# Editing a nanobody against a TMCO4 family protein

The target was a TMCO4 family protein from Aliarcobacter.

Target sequence: MINRDKKIYLYAHSLGTNLVKNSLLELANKNISVEKVHLFGGATSTAGTYEWKNASETVKYGIHNFYSQKDSVLKYLYKTFELGDTPIGLSPISSNCRNIKNYDVSSIVNGHFEYKENLSKILKII

Starting nanobody, numbered sequentially along the chain: QVQLVESGGGLVQPGRSLRLSCAASGYTIRDSVLAWYRQAPGKQRELVASILGLSLTKYADSVKGRFTISRDNGKNTVYLQMNSLKPEDTAVYYCNVNAGRYWGQGTQVTVSS

Here is the predicted structure of the unmutated complex.
Amino acid sequence: MINRDKKIYLYAHSLGTNLVKNSLLELANKNISVEKVHLFGGATSTAGTYEWKNASETVKYGIHNFYSQKDSVLKYLYKTFELGDTPIGLSPISSNCRNIKNYDVSSIVNGHFEYKENLSKILKII
Amino acid sequence: QVQLVESGGGLVQPGRSLRLSCAASGYTIRDSVLAWYRQAPGKQRELVASILGLSLTKYADSVKGRFTISRDNGKNTVYLQMNSLKPEDTAVYYCNVNAGRYWGQGTQVTVSS
Repeated sequence: MINRDKKIYLYAHSLGTNLVKNSLLELANKNISVEKVHLFGGATSTAGTYEWKNASETVKYGIHNFYSQKDSVLKYLYKTFELGDTPIGLSPISSNCRNIKNYDVSSIVNGHFEYKENLSKILKII
Repeated sequence: QVQLVESGGGLVQPGRSLRLSCAASGYTIRDSVLAWYRQAPGKQRELVASILGLSLTKYADSVKGRFTISRDNGKNTVYLQMNSLKPEDTAVYYCNVNAGRYWGQGTQVTVSS
């Protein structure tokens, strides 16, 4: 039995953001809504504007993407392994998506592993 | 405290093999990107090999087909298997975790006849 009043909140860091993006696309195909999504230092491509738009449409209060241009781990990963487009942890997801909000937290987060310890500061931005 | 301890370096003849190990303590490497760098005298430190996850790897062109990076998350250790060694591979080899966040002290590899 599915509880229709159940509210789903999704949080992901780094590579976990790929799982969240793919899960949102699957849930959207099933007309299952999500309350809110928070992405931190995501190791997922900004490319695929349709996919990000579709993923965001099933999220009631939107996808909140927190990124830092000081994330040297993400810069290393994408340059070294030739992963293509810039990751969402280094730059905003497309501004054409009304249900996606991007937050440059470079002044708070100086590295890939500093999101958790700065979480209270980061969340006050919202 | 985080420590990375390299071992397995030494003096070998050309064509021989060495296996470098880097054991981490005070930090769990399971979710980390791992790398080996090397620095020869008078040269800049260069990337030799890197591994992300279980199988996504990158190698310097000069070592492709001869060197293999691997990891054992259970032993919290990263390895570099170096086959068909050449004098040009002579350098201090450094273990690296997460794109410069942690470095080992280095282990000397000398390939000489």

Every structure and binding outcome here was predicted by computation, and none was measured in an assay.

## CDR2 and CDR1

The starting nanobody served as the template, the best design so far, and the first variant made the edit L56Y in CDR2. The binder's Leu56 had rested against the target's Phe81. The swap was predicted to be strongly harmful, and no reliable binding pose emerged. A tyrosine ring is longer and more rigid than leucine, and it may not have fitted in this setting.

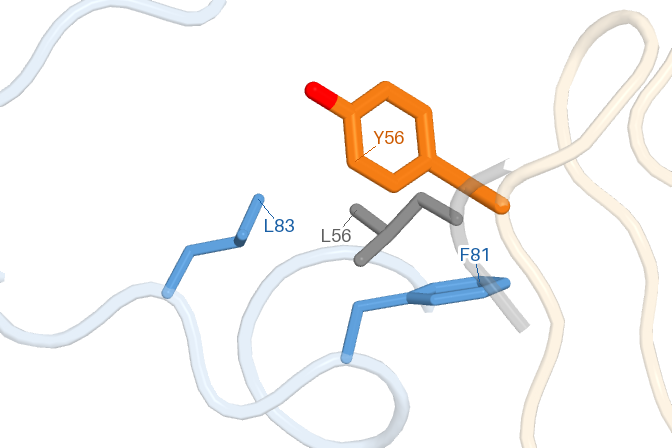
L56Y beside target Phe81 and Leu83, with the old side chain in gray, the new one in orange and target residues in blue. The close-ups each come from a single predicted structure, whose polar contacts are dashed; only those that persist from model to model count as bonds in the text.

Next came R30S in CDR1, where the arginine had no stable contact with the target. This was predicted to be harmful, and the binder could not be placed with confidence. The contacts offered no explanation.

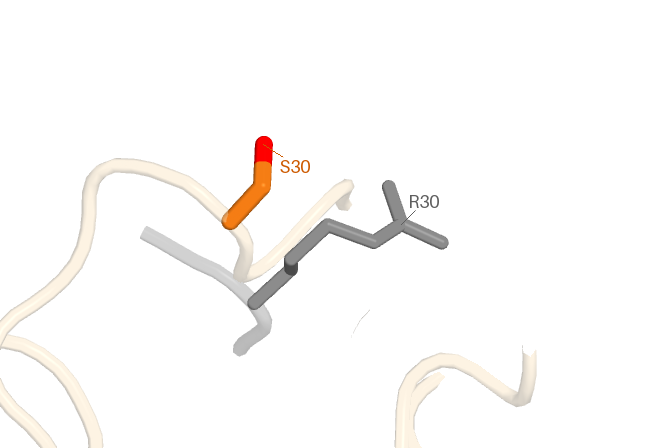
R30S, with no target residue near enough to be drawn.

## Around the target's Val73 and Tyr76

In CDR3, A99S changed an alanine that sat against the target's Val73 and Tyr76. The prediction was strongly deleterious, with no dependable pose. Serine adds only a hydroxyl, but burying one without a hydrogen-bond partner is costly, and that may have been the trouble on this largely nonpolar patch.

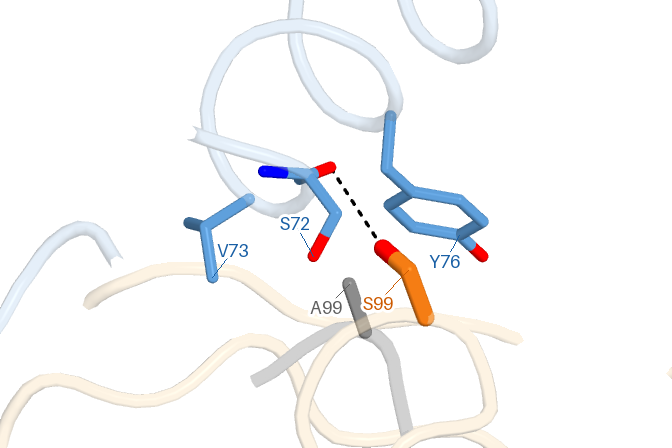
A99S with target Ser72, Val73 and Tyr76.

Y27I+A99S combined that edit with one in CDR1, where Tyr27 only grazed the target's Phe113. Together they were predicted to be very harmful, and the pose was again uncertain. Since Ser99 alone had done similar damage, little could be learned about Ile27.

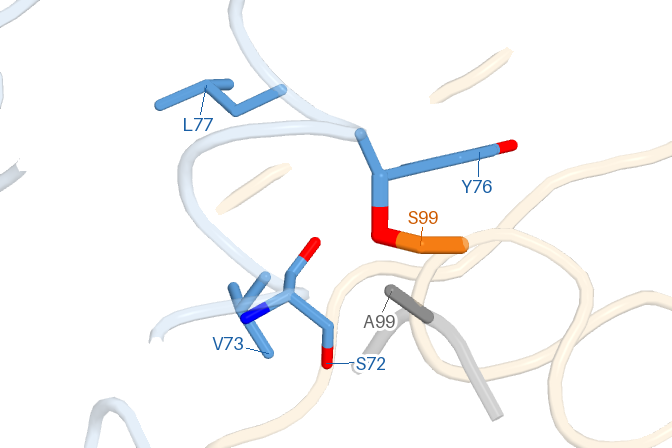
A99S, from Y27I+A99S, with target Ser72, Val73, Tyr76 and Leu77.

Y27N+V33L changed the same peripheral tyrosine along with CDR1's Val33, which nestled among the target's Tyr76, Leu77 and Phe81. A deleterious effect was predicted. The pose shifted, leaving Leu33 against target Val73 and Tyr76 and Asn27 without a steady partner. The binder added contacts with Tyr76 and Phe113, but its Leu52 and Lys58 left Phe81, and Lys58 lost its salt bridge to target Glu82. The longer leucine may have displaced CDR2, although neither edit was tested alone.

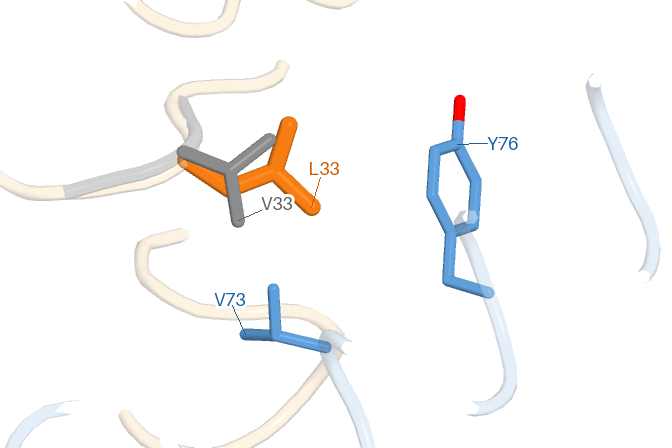
V33L with target Val73 and Tyr76, the old binder laid onto the new pose.

## The target's Leu77, Phe81 and Phe113

L52F altered a CDR2 leucine that lay against the target's Leu77 and Phe81. This edit was predicted to be beneficial. Phe52 kept those partners and also reached target Leu15, so the larger ring probably covered more of the hydrophobic surface. Elsewhere the binder's Leu56 picked up Leu83 and its Asn98 picked up Val73, while its Arg101 left Phe113. The L52F variant became the template.

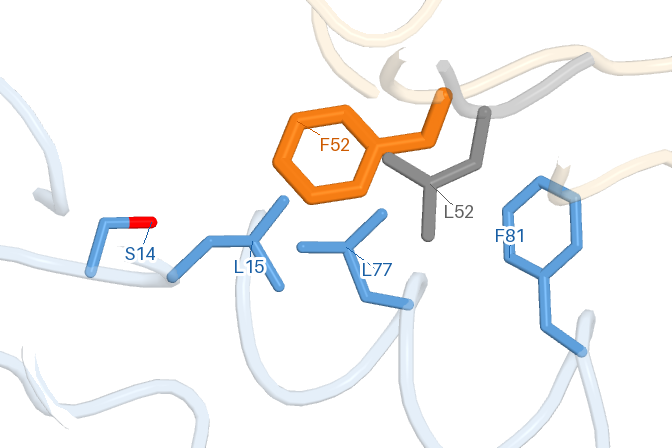
L52F with target Ser14, Leu15, Leu77 and Phe81.

On that template, D31A trimmed a CDR1 aspartate that just brushed the target's Phe113. It was predicted to be harmful. Ala31 brushed the same ring, but the binder's Asn98 came away from Val73 and Phe113. Perhaps the aspartate had helped to position CDR3.

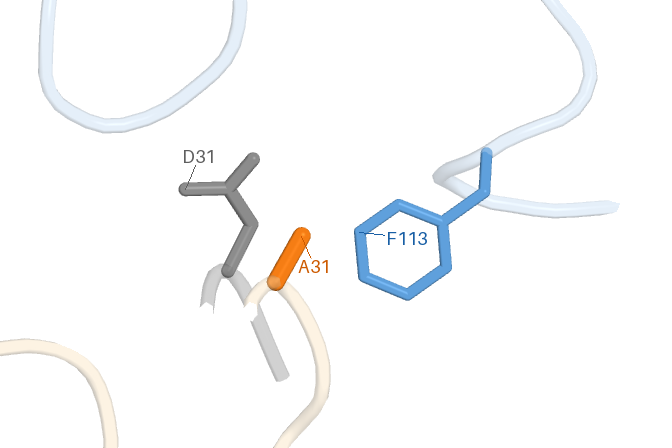
D31A beside target Phe113.

R30S+L56Y brought together two earlier edits. In the template, Arg30 still had no regular partner, and Leu56 touched the target's Phe81 and Leu83. The pair was predicted to be severely deleterious. Ser30 stayed clear of the target, Tyr56 kept the leucine's partners, and the binder's Ser50 lost touch with Phe81. Such modest changes did not account for so large a drop.

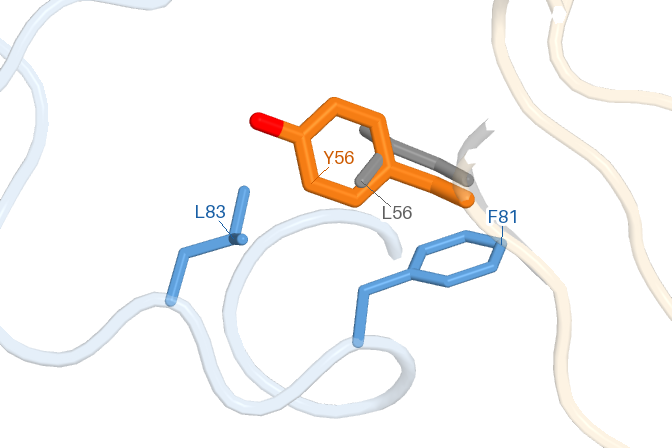
L56Y, from R30S+L56Y, with target Phe81 and Leu83.

Back in CDR1, Y27I+V33I replaced the tyrosine that skimmed target Phe113 and the valine that met Tyr76, Leu77 and Phe81. The combination came out as harmful in the prediction. Ile27 made no lasting contact, and Ile33 traded Phe81 for Val73. As with leucine, a larger residue at position 33 seemed to fit less well beside Phe81, though the loss of Tyr27 could also have been responsible.

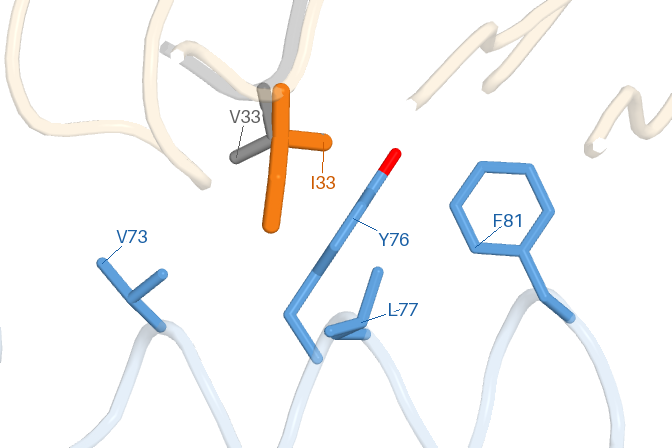
V33I with target Val73, Tyr76, Leu77 and Phe81.

F52W+K58S made two changes in CDR2. Phe52 had touched the target's Leu15, Leu77 and Phe81, while Lys58 had lain along Thr80 and Phe81 and formed a salt bridge with Glu82. The net effect was predicted to be neutral, so the template stayed. Trp52 extended to target Ala43, Leu74, Tyr78 and Leu83, and Ser58 exchanged the salt bridge for a hydrogen bond to the Thr80 backbone. Target Tyr76 switched its hydrogen bond from the binder's Ser50 to Tyr37 and lost contact with Val33, and the binder's Asn98 left Val73. Gains and losses may simply have cancelled.

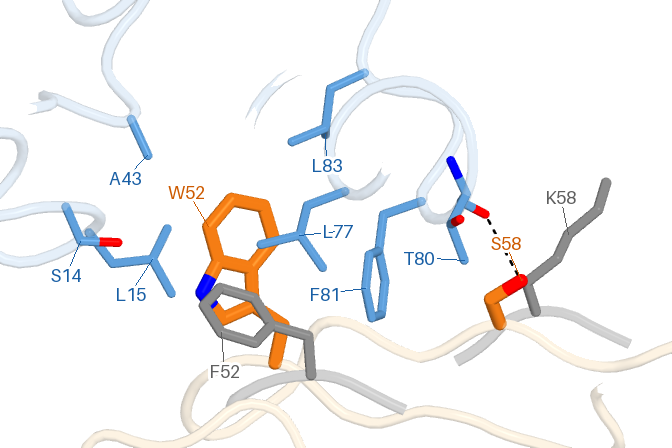
F52W+K58S with target residues including Leu15, Ala43, Leu77, Thr80, Phe81 and Leu83.

Also in CDR2, I51L+L56V changed an isoleucine in marginal contact with target Phe81 and the leucine resting on Phe81 and Leu83. These were predicted to be highly harmful, and no trustworthy pose was found. Valine may have been too short, or the altered branching at position 51 may have disturbed the loop.

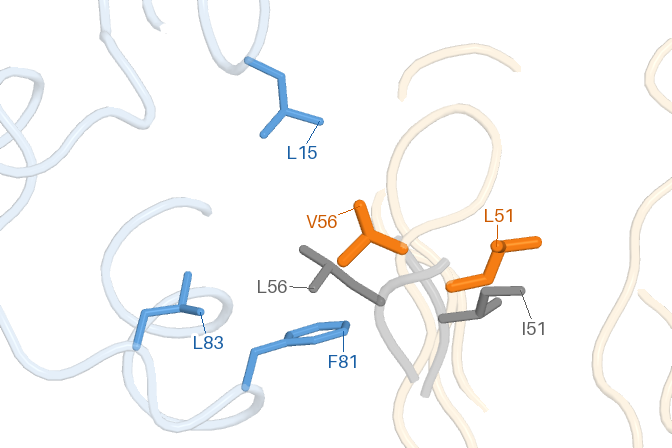
I51L+L56V with target Leu15, Phe81 and Leu83.

## Polar and charged positions in the binder's loops

R101K exchanged one positive side chain for another in CDR3, where Arg101 no longer had a consistent target contact. The edit was predicted to be harmless, but with no gain it was not carried forward. Lys101 also stayed off the target, which probably explained why so little changed.

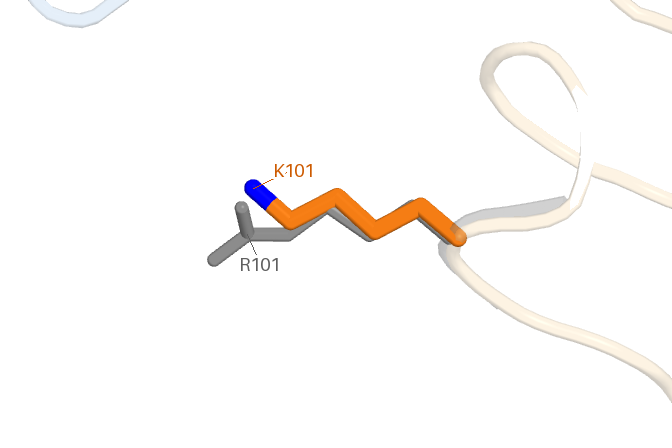
R101K, with no target residue close enough to show.

S50L replaced a CDR2 serine that hydrogen-bonded to the target's Tyr76 and touched Phe81. Leucine here was predicted to be deleterious. It contacted both rings, and the binder's Tyr37 took up a hydrogen bond to Tyr76. However, binder Phe52 lost Phe81, Leu56 lost Leu83, and Lys58 lost its salt bridge. The extra bulk seemed to have pushed the rest of CDR2 out of place.

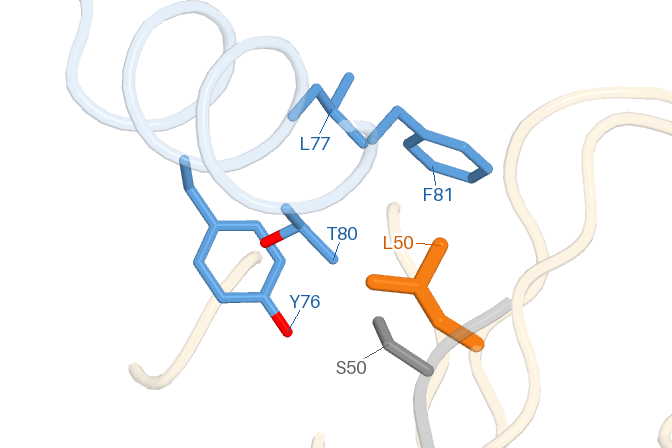
S50L with target Tyr76, Leu77, Thr80 and Phe81.

In I51H+N98G, the CDR2 isoleucine had scarcely reached target Phe81, whereas the CDR3 asparagine had leaned on Val73 and Phe113. The two edits were predicted to be harmful. His51 remained marginal and Gly98 had no steady contact. Target Tyr76 again bonded to the binder's Tyr37 instead of Ser50, and binder Lys58 left Thr80. Glycine may have cost both packing and loop rigidity, but the histidine could have contributed too.

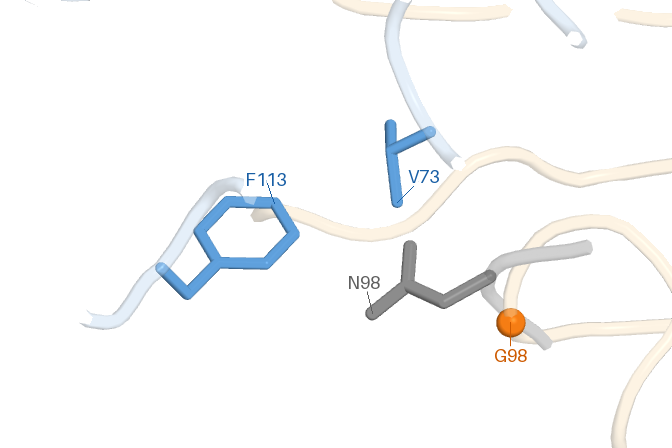
N98G with target Val73 and Phe113.

K58M removed the charge from the CDR2 lysine that ran along target Thr80 and Phe81 and paired with Glu82. The predicted effect was neutral, and the template kept its lysine. Methionine preserved the contacts with Thr80 and Phe81 without the salt bridge, suggesting that the charge pair was dispensable in this pose.

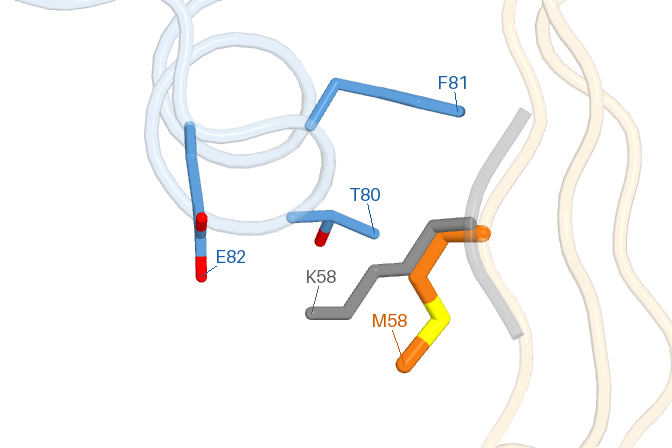
K58M with target Thr80, Phe81 and Glu82.

D31Y+V33A enlarged the CDR1 residue at the edge of target Phe113 and shrank the one set against Tyr76, Leu77 and Phe81. This was predicted to be strongly deleterious, and it gave no convincing pose. Alanine could have left a gap in the interface, or tyrosine could have crowded its rim.

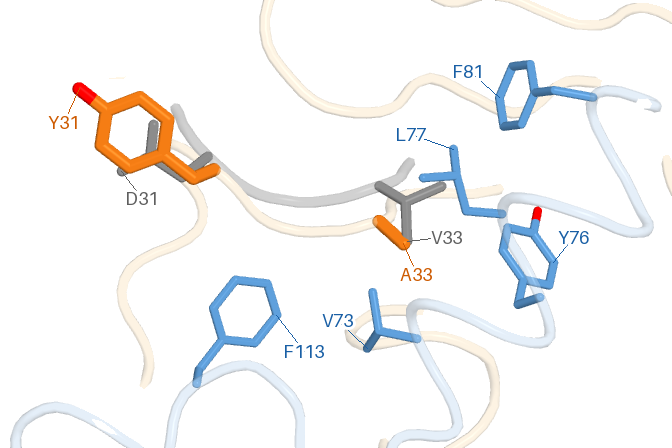
D31Y+V33A with target Val73, Tyr76, Leu77, Phe81 and Phe113.

N98D kept the shape of the CDR3 asparagine, which lay against target Val73 and Phe113, while adding a negative charge. The edit was predicted to be very harmful. Asp98 retained only faint contact with those residues. A carboxylate is harder to remove from water than an amide, so it probably suited these nonpolar neighbours poorly.

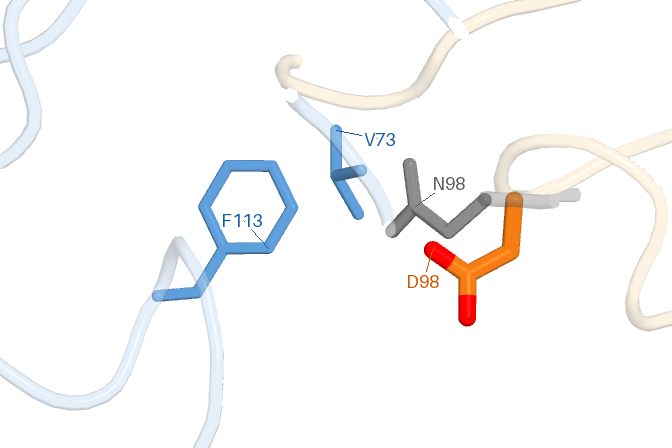
N98D with target Val73 and Phe113.

## Binder position 56 and the surface around the target's Phe81

L56Y+R101K joined an edit to the CDR2 leucine on target Phe81 and Leu83 with one to the CDR3 arginine that lacked a firm contact. The pairing was predicted to be highly beneficial, and it became the template, with Phe52 retained. The pose shifted so that Tyr56 lay against target Leu15, Leu77 and Phe81, while Lys101 just grazed Tyr76. The binder's Val33 gained Thr80, its Phe52 gained Val73, and its Lys58 left Thr80 and hydrogen-bonded to the Phe81 backbone. Binder Ser50 lost its bond to Tyr76, and Asn98 left Val73.

R101K alone had been neutral, so adding Tyr56 made the difference here. Yet the same tyrosine had been predicted to be strongly harmful in the starting design, and again alongside Phe52 and Ser30. Its benefit apparently depended on the rest of the binder allowing the shifted pose, and Lys101 may have had a part in that.

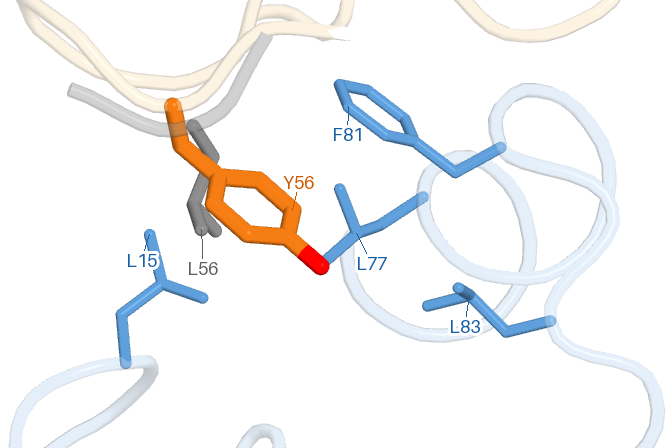
L56Y with target Leu15, Leu77, Phe81 and Leu83, the old binder laid onto the new pose.

Y56M then put a flexible chain in place of the CDR2 ring that touched target Leu15, Leu77 and Phe81. It was predicted to be severely harmful. Met56 contacted Phe81 and Leu83, as leucine had, and several earlier contacts returned, including the bond from binder Ser50 to Tyr76. The binder's Val33 lost Thr80 and Phe81, and Ser50 also lost Phe81. This suggested that the tyrosine had been holding the shifted arrangement in place.

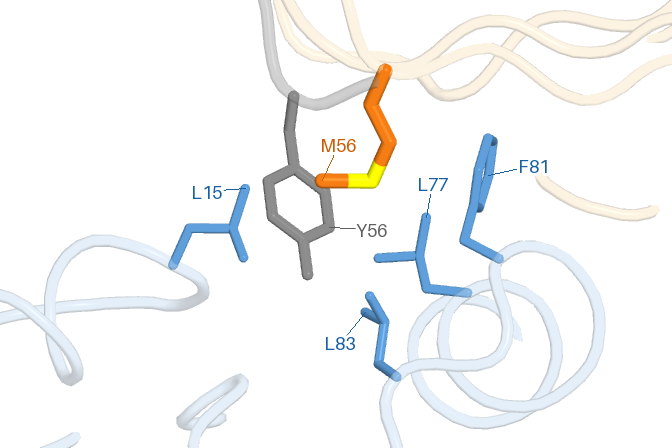
Y56M with target Leu15, Leu77, Phe81 and Leu83.

## The interface as a whole

The best design overall was L52F+L56Y+R101K. It was predicted to be a large improvement on the start, and its interface was modelled with confidence.

Final sequence: QVQLVESGGGLVQPGRSLRLSCAASGYTIRDSVLAWYRQAPGKQRELVASIFGLSYTKYADSVKGRFTISRDNGKNTVYLQMNSLKPEDTAVYYCNVNAGKYWGQGTQVTVSS

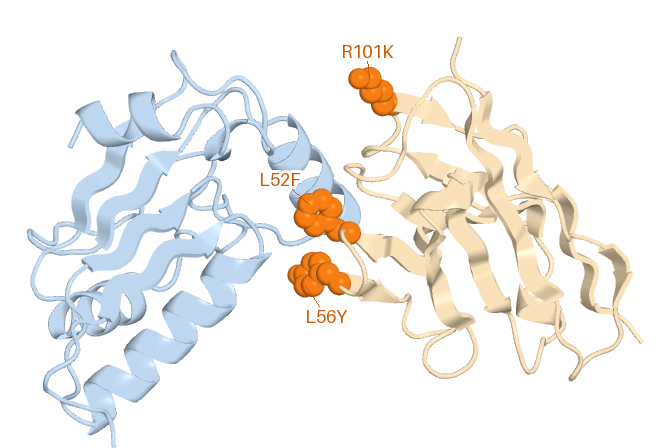
The whole final complex, with the target in pale blue, the binder in pale orange and the side chains that differ from the start as orange spheres.

What did this target want from a binder? The predictions favored aromatic CDR2 side chains over its hydrophobic Leu15, Leu77 and Phe81. That meant phenylalanine at binder position 52, which in the end also reached target Val73 and Phe113, and tyrosine at 56, which helped only in the variant carrying both Phe52 and Lys101.

Around those rings, the predictions favored compact, uncharged binder residues: Val33 against the target's helix from Tyr76 to Phe81, Ser50 beside Phe81, Asn98 on Tyr76, and Ala99 on Tyr76 and Lys79. At the rim, binder Asp31 met Phe113 and was worth keeping. Binder Lys58 engaged Phe81 and Glu82, although methionine had served about as well in the earlier pose.

The changes to avoid, as predicted, were a bulky leucine at binder position 50, a negative charge at 98, a hydroxyl at 99, alanine at 31, serine at 30, and methionine in place of the seated Tyr56. Variants that altered the binder's Tyr27, Val33 or Ile51 also fared worse, but each carried a second edit, so the predictions favored keeping those residues with less certainty.